# Shaping a minibinder for Lentisphaera oligoribonuclease

The target, oligoribonuclease from Lentisphaera: MNKLFWIDMEMTGLDPDENRILEIAILITDHKLDIIDRFHAVIRTPKAILDGMDEWNTRTHTSNGLVKEAVNGRFIQEVEIDLLNLADKHFANKQIFLCGSSLSLDRMFIEKFMPSFAKKLHYRIVDVSSWKAIFQTFLDLRFHKQDAHRAMNDIEESLRELKLYLSYIDSDKLPEVLNLNL

The starting 72-residue minibinder: PRRVTVSEFVALTMEEAPRRLPAAKAAVRRAGRAGRSRGVTDADVRRALRRAERENRDFVGNLLFLLALFFG

This is the structural model for those sequences.
Amino acid sequence: MNKLFWIDMEMTGLDPDENRILEIAILITDHKLDIIDRFHAVIRTPKAILDGMDEWNTRTHTSNGLVKEAVNGRFIQEVEIDLLNLADKHFANKQIFLCGSSLSLDRMFIEKFMPSFAKKLHYRIVDVSSWKAIFQTFLDLRFHKQDAHRAMNDIEESLRELKLYLSYIDSDKLPEVLNLNL
Amino acid sequence: PRRVTVSEFVALTMEEAPRRLPAAKAAVRRAGRAGRSRGVTDADVRRALRRAERENRDFVGNLLFLLALFFG
Repeated sequence: MNKLFWIDMEMTGLDPDENRILEIAILITDHKLDIIDRFHAVIRTPKAILDGMDEWNTRTHTSNGLVKEAVNGRFIQEVEIDLLNLADKHFANKQIFLCGSSLSLDRMFIEKFMPSFAKKLHYRIVDVSSWKAIFQTFLDLRFHKQDAHRAMNDIEESLRELKLYLSYIDSDKLPEVLNLNL
Repeated sequence: PRRVTVSEFVALTMEEAPRRLPAAKAAVRRAGRAGRSRGVTDADVRRALRRAERENRDFVGNLLFLLALFFG
């Protein structure tokens, strides 16, 4: 049975060399998108980094409470150990396909700050924003997010969004491109 | 909104793929120009362009992988 590793992260900014991970949320689902496990952590973030955020990040993460939580958050090294245990529990030695929205930035931060976890990741991802592009462009289907910029709320919304898109797809004779072993 | 078959979704994916990167780069450049008064730099724009290129590289493969997972 295939399991999916859903992740969303909040960061202090866009450049991993000058920024940090603030929050991590994970949902483990089966292939029917039923949730079978979850994980959440706010990451201990140096005050100098928090004070150095741009105006948008400062306003956003202060207003949603994340800055206050990050001051007293968990150390990233402890959180990585918990992620490795979660990965071992559900995937053992199998590579993990990350699922979520717009994960390229998240992956850059994972590679820098959680390199042991990064080694468990498959290069392929399930990116809901790619599915959004098709449905919005050609089918005029919109999904409205609250976009709280809190990782658990946001990853739950991404999961709901994919469920919506899949509900509009009907099986037919499967194209040969999907039957090829890649 | 109408329903689609797996075959139709594949066709739409293949139609979108060649348009996606130029449009994404144009959008990044427009946002960069609009953000100059808020301190957006050329380096910020270059990072966003590299991110758009990475996201585009796997667009088709990731969509097809997911279809195979759920409907294969």

The site is largely hydrophobic, with polar edges. The binder's opening loop follows target Y168 to D172, and its first helix lies against target I134 and F138. Its second helix runs past target R124, S130 and W131 toward a patch around target L33 and L166.

All structures and outcomes here reflect a computed picture of the interface, not an experiment. Each trial modifies the current lead, the best design so far, and is compared with it.

## Where the helices meet the target

Trial 1 makes T13I+E16L+F59W+N62D. Binder T13 grazes target I134, E16 rests against target I134 and F138, F59 meets target S130 and I134, and N62 hydrogen-bonds to the backbone of target I125. Predicted affinity rises sharply, and this becomes the current lead. I13 remains peripheral, L16 adds target A133, W59 hydrogen-bonds to target S130, and D62 forms a salt bridge with target R124. Removing a charge from a nonpolar surface and placing one beside an arginine both plausibly help, although no single substitution can take the credit.

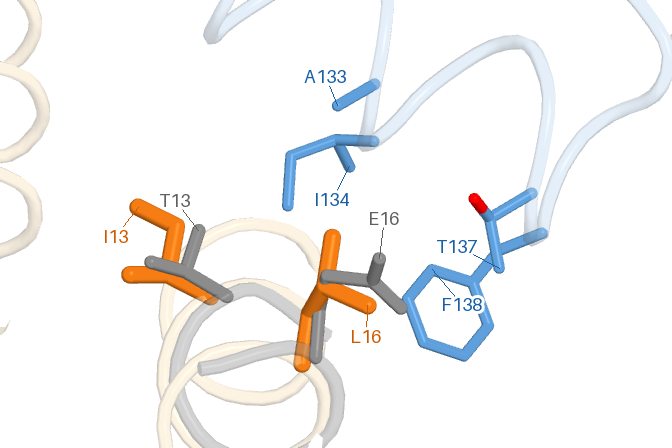
E16L and T13I beside target A133, I134, T137 and F138, with old side chains gray, new ones orange and target residues blue. The close-ups each come from a single predicted structure, whose polar contacts are dashed; some don't hold up in repeat predictions, and the text doesn't count them.

Trial 2 makes R2V+D62E+L66K+F70S. Binder R2 touches target L139, D62 pairs with target R124, L66 lies against target V126 and W131, and F70 occupies the patch around target L33 and L166. The variant ranks far lower and is dropped. It cannot be placed reliably on the target, perhaps because lysine and serine make a hydrophobic face too polar.

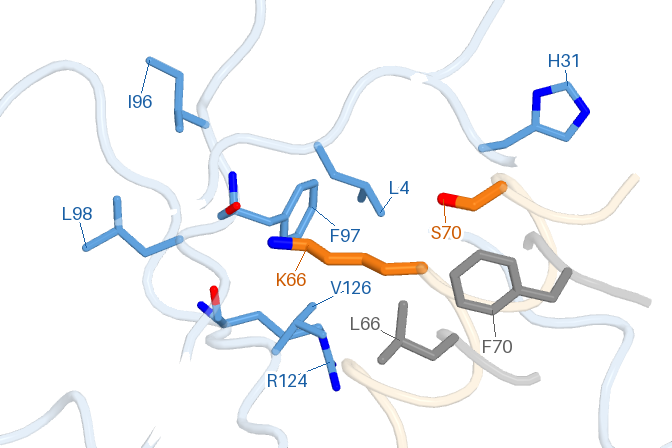
F70S and L66K, overlaid on the earlier design's pose, near target L4, H31, F97 and V126.

Trial 3 makes L64K+L66S, replacing leucines that touch target L178 and target V126 and W131, respectively. The pair is predicted to be helpful, and both are carried forward. K64 still reaches target L178 and S66 meets target W131, while binder D62 gains a hydrogen bond to the backbone of target I125. A smaller residue at 66 may let the helix settle differently, but its effect cannot be separated from that of K64.

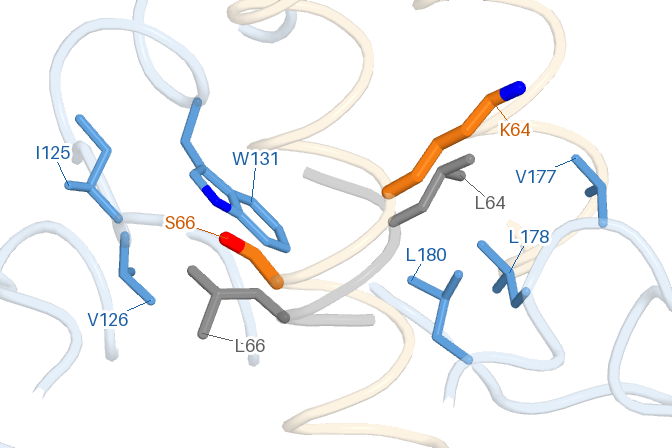
L66S and L64K with target I125, V126, W131 and L178.

## The first helix and the rim

Trial 4 makes A31R, at a first-helix position with no lasting target contact. Predicted affinity falls steeply, so alanine stays. R31 only brushes target L14, and binder W59 loses its hydrogen bond and packing with target S130. This distant loss suggests that the arginine shifts how the binder sits.

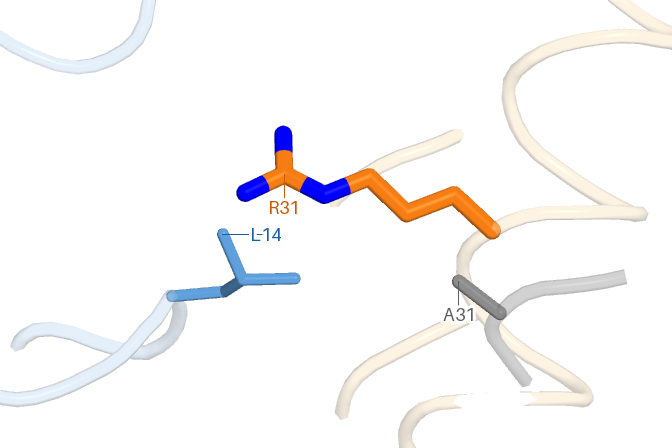
A31R near target L14, with the old binder overlaid on the new pose.

Trial 5 makes R2K+R3K+L16M+D62R. Binder R2 touches target L139, R3 bonds with target D170 and the S167 backbone, L16 covers target A133, I134 and F138, and D62 engages target R124 and I125. The variant scores below the current lead and is set aside. M16 adds target T137 and R62 pairs with target D127, but the former polar bonds of positions 3 and 62 disappear, and K2 only skims target Y168. The losses appear to outweigh the gains; lysine keeps arginine's charge without its hydrogen-bonding geometry.

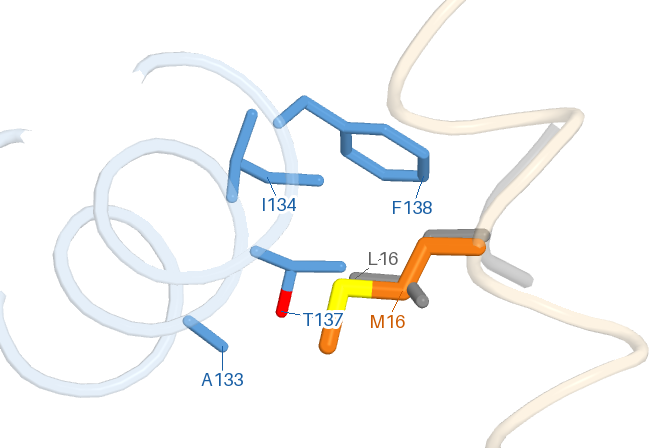
L16M among target A133, I134, T137 and F138.

Trial 6 makes E15L+G61W. Binder E15 leans on target F138, while G61, in the second helix, lightly contacts target R124. The combination is predicted to be very harmful and is discarded. L15 retains target F138, but W61 finds no stable partner, and binder S7 loses a hydrogen bond to target D172. The bulky tryptophan may disturb the fit, though neither substitution is tested alone.

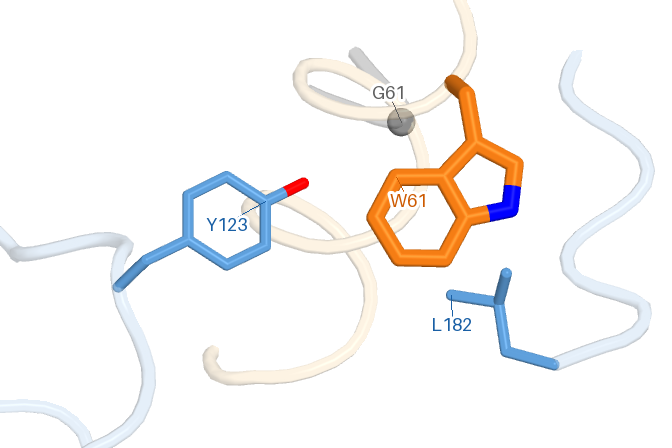
G61W near target Y123 and L182, with the old binder overlaid on the new pose.

Trial 7 makes P22R, replacing a first-helix proline that has no persistent contact with the target. The design ranks higher and becomes the current lead. R22 also stays off the target, so contacts do not explain the gain. Proline lacks the backbone NH used in helical hydrogen bonds, and replacing it may steady the helix.

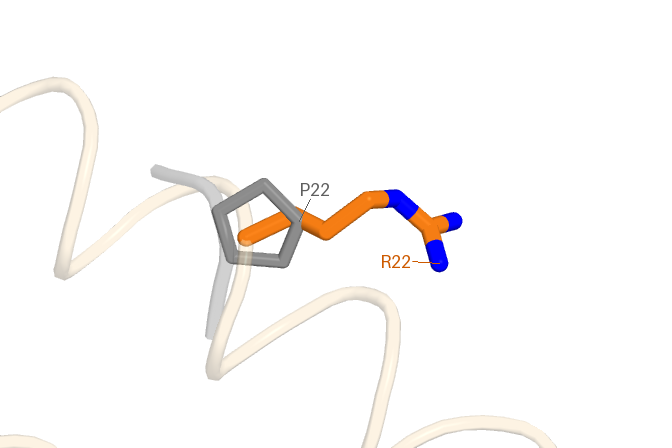
P22R, with no target residue close enough to be drawn.

## The face of the second helix

Trial 8 makes L63D+F71W. Binder L63 sits against target S130 and W131, and F71 against target L166 and I169. The variant scores far below the current lead and is not kept. Its binding pose is uncertain. The cost of burying aspartate beside target W131 is a plausible cause, though the larger ring at 71 may contribute.

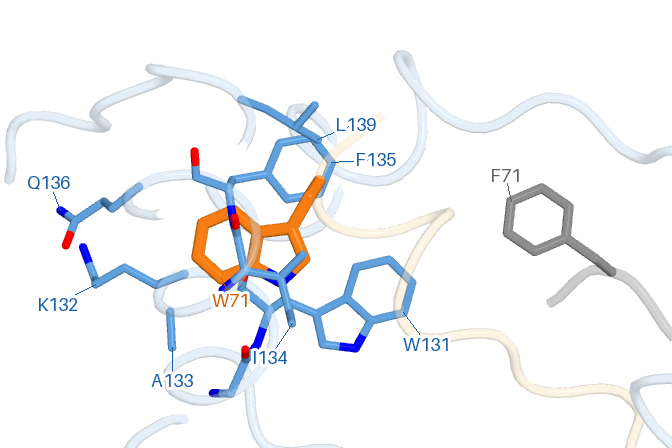
F71W, overlaid on the earlier design's pose, with target W131, I134, F135 and L139.

Trial 9 makes K64F+A68I. In the current lead, K64 no longer holds a consistent contact, while A68 touches target L178. The pair is predicted to be harmless but brings no clear gain, so the lead is unchanged. F64 meets target V177 and L178, and I68 keeps target L178. This edge seems to accept extra hydrophobic bulk without rewarding it.

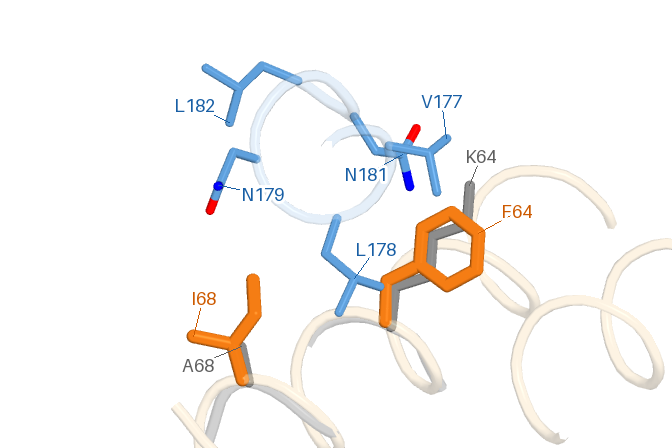
K64F and A68I beside target V177, L178 and L182.

Trial 10 makes L63Y alone, at the leucine facing target S130 and W131. Predicted affinity falls a long way, and leucine is retained. Y63 hydrogen-bonds to the backbone of both target residues and also reaches target I134, while binder S66 loses target V126. The added contacts do not account for the drop. Together with trial 8, the result suggests that this position suits a moderately sized, nonpolar side chain.

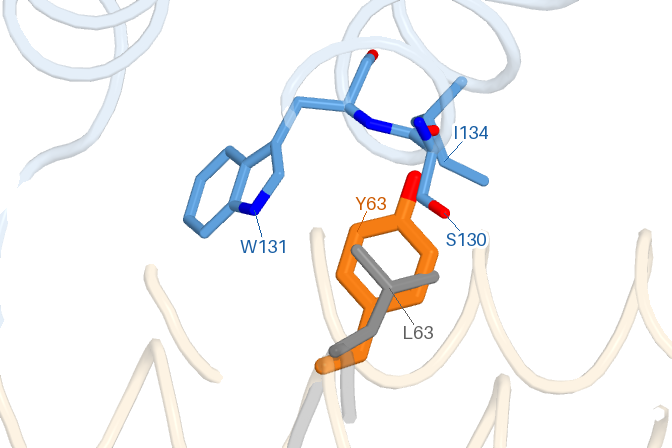
L63Y against target S130, W131 and I134.

## The opening loop and the helical contacts

Trial 11 makes P1I+V6R+F65E+F71W. Binder P1 touches target L141 and Y168, and V6 touches target L178 while pairing its backbone with target D170. F65 lies on target F97 and R124, and F71 on target L166 and I169. The set is predicted to be harmful and is left behind. I1 adds target D140 and R6 preserves the backbone pairing, but R6, E65 and W71 give up target L178, F97 and L166, respectively. Lost hydrophobic packing probably outweighs new polar bonds, including a salt bridge from binder D58 to target R124.

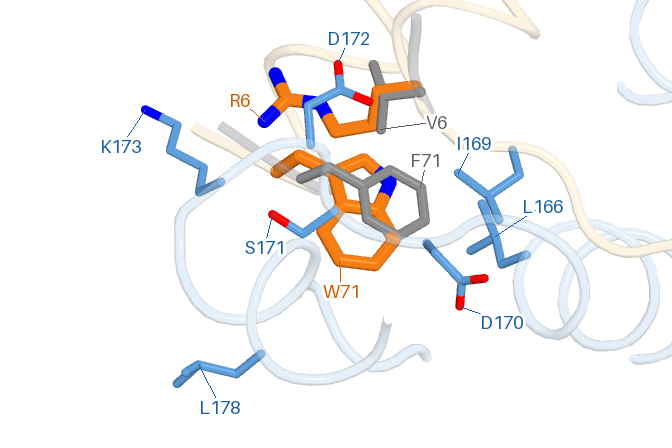
V6R and F71W with target L166, I169, D170, D172 and L178.

Trial 12 makes I13F+L16V+R19S+D62W. Binder I13 grazes target I134, L16 covers target A133, I134 and F138, R19 skims target T137 and F138, and D62 bonds with target R124 and I125. The variant ranks much lower and is rejected. No dependable pose emerges, so any explanation is tentative: tryptophan cannot form the salt bridge, and valine is shorter and less suited to a helix than leucine.

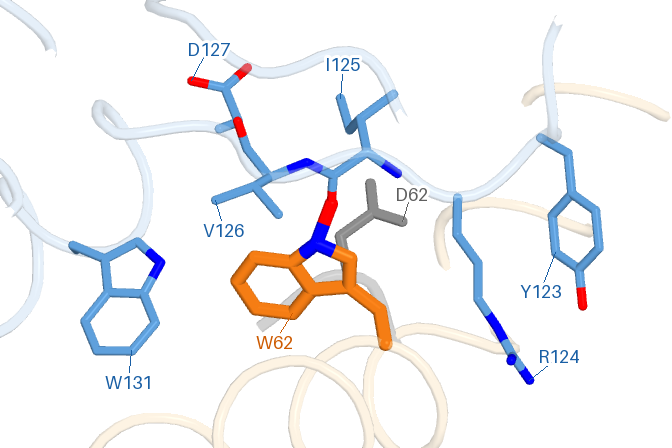
D62W near target R124, I125, D127 and W131.

Trial 13 makes V4K+L16T+A68T+F70Y. Binder V4 touches target L139 and pairs its backbone with target Y168 and D170. L16 lies on the patch around target I134, A68 meets target L178, and F70 nestles among target L4, L33, L162 and L166. Predicted affinity falls greatly, and the lead stands. K4 preserves the loop's contacts at that position, but T16 keeps only target I134, T68 makes just glancing contact, and Y70 trades target L4 and L162 for H31. Hydroxyl groups probably suit these nonpolar surfaces poorly.

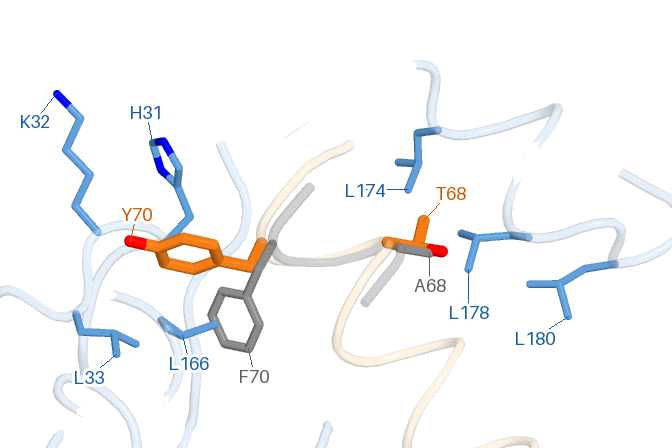
F70Y and A68T with target H31, L33, L166 and L178.

Trial 14 makes W59S+D62Y+S66Y+L67A. Binder W59 hydrogen-bonds to target S130, D62 engages target R124 and I125, S66 touches target V126 and W131, and L67 spans target W131 and L178. These substitutions are predicted to be strongly harmful together, and none is kept. The variant has no trustworthy placement. It may lose packing at 59 and 67 while crowding 62 and 66 and forfeiting the salt bridge.

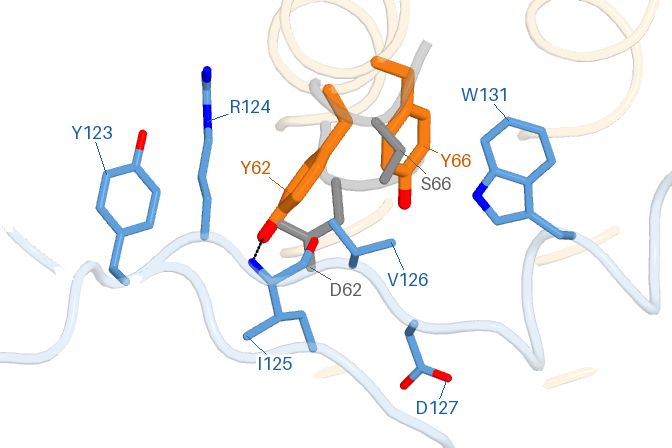
S66Y and D62Y near target R124, I125, V126 and W131.

Trial 15 makes R19H, where arginine only brushes target T137 and F138. The variant scores about level with the current lead, which keeps R19. H19 has no sustained target contact, suggesting that the arginine's light touch contributes little.

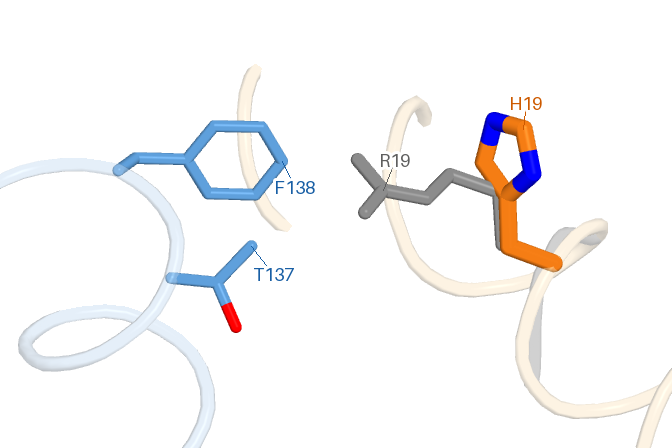
R19H beside target T137 and F138.

## The whole interface

The best design is the lead from trial 7. It carries T13I+E16L+P22R+F59W+N62D+L64K+L66S, ranks far higher than the start, and has a confidently predicted interface.

Its sequence: PRRVTVSEFVALIMELAPRRLRAAKAAVRRAGRAGRSRGVTDADVRRALRRAERENRDWVGDLKFSLALFFG

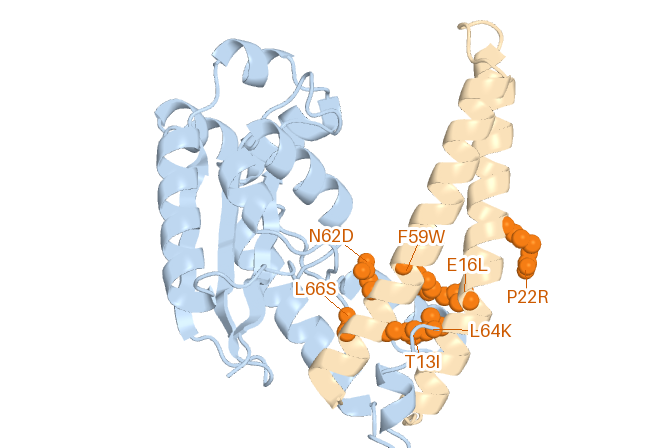
The final complex, with the target pale blue, the binder pale orange and side chains that differ from the start as orange spheres.

The predictions favor a hydrophobic center made from both binder helices. In the first, F9, L12 and L16 cover the surface around target I134. In the second, L63 and L67 meet target W131, while F65, F70 and F71 extend the nonpolar face toward target F97, L33 and L166. Of these, only L63 is tested alone, and F9 and L12 are never varied.

Around that center, the favored design makes specific polar contacts: binder R3 with target D170, the backbone of V4 and V6 with the same target loop, W59 with target S130, and D62 with target R124 and I125. It also has a small serine at 66 and arginine in place of proline at 22. Position 19 tolerates histidine, and 64 and 68 together tolerate larger hydrophobic residues.

The predictions argue most directly against tyrosine at binder position 63 and arginine at 31. With less certainty, because the substitutions come in groups, they disfavor replacing D62, adding bulk at 61, 66 or 71, and putting polar side chains at 16, 63, 65 or 70.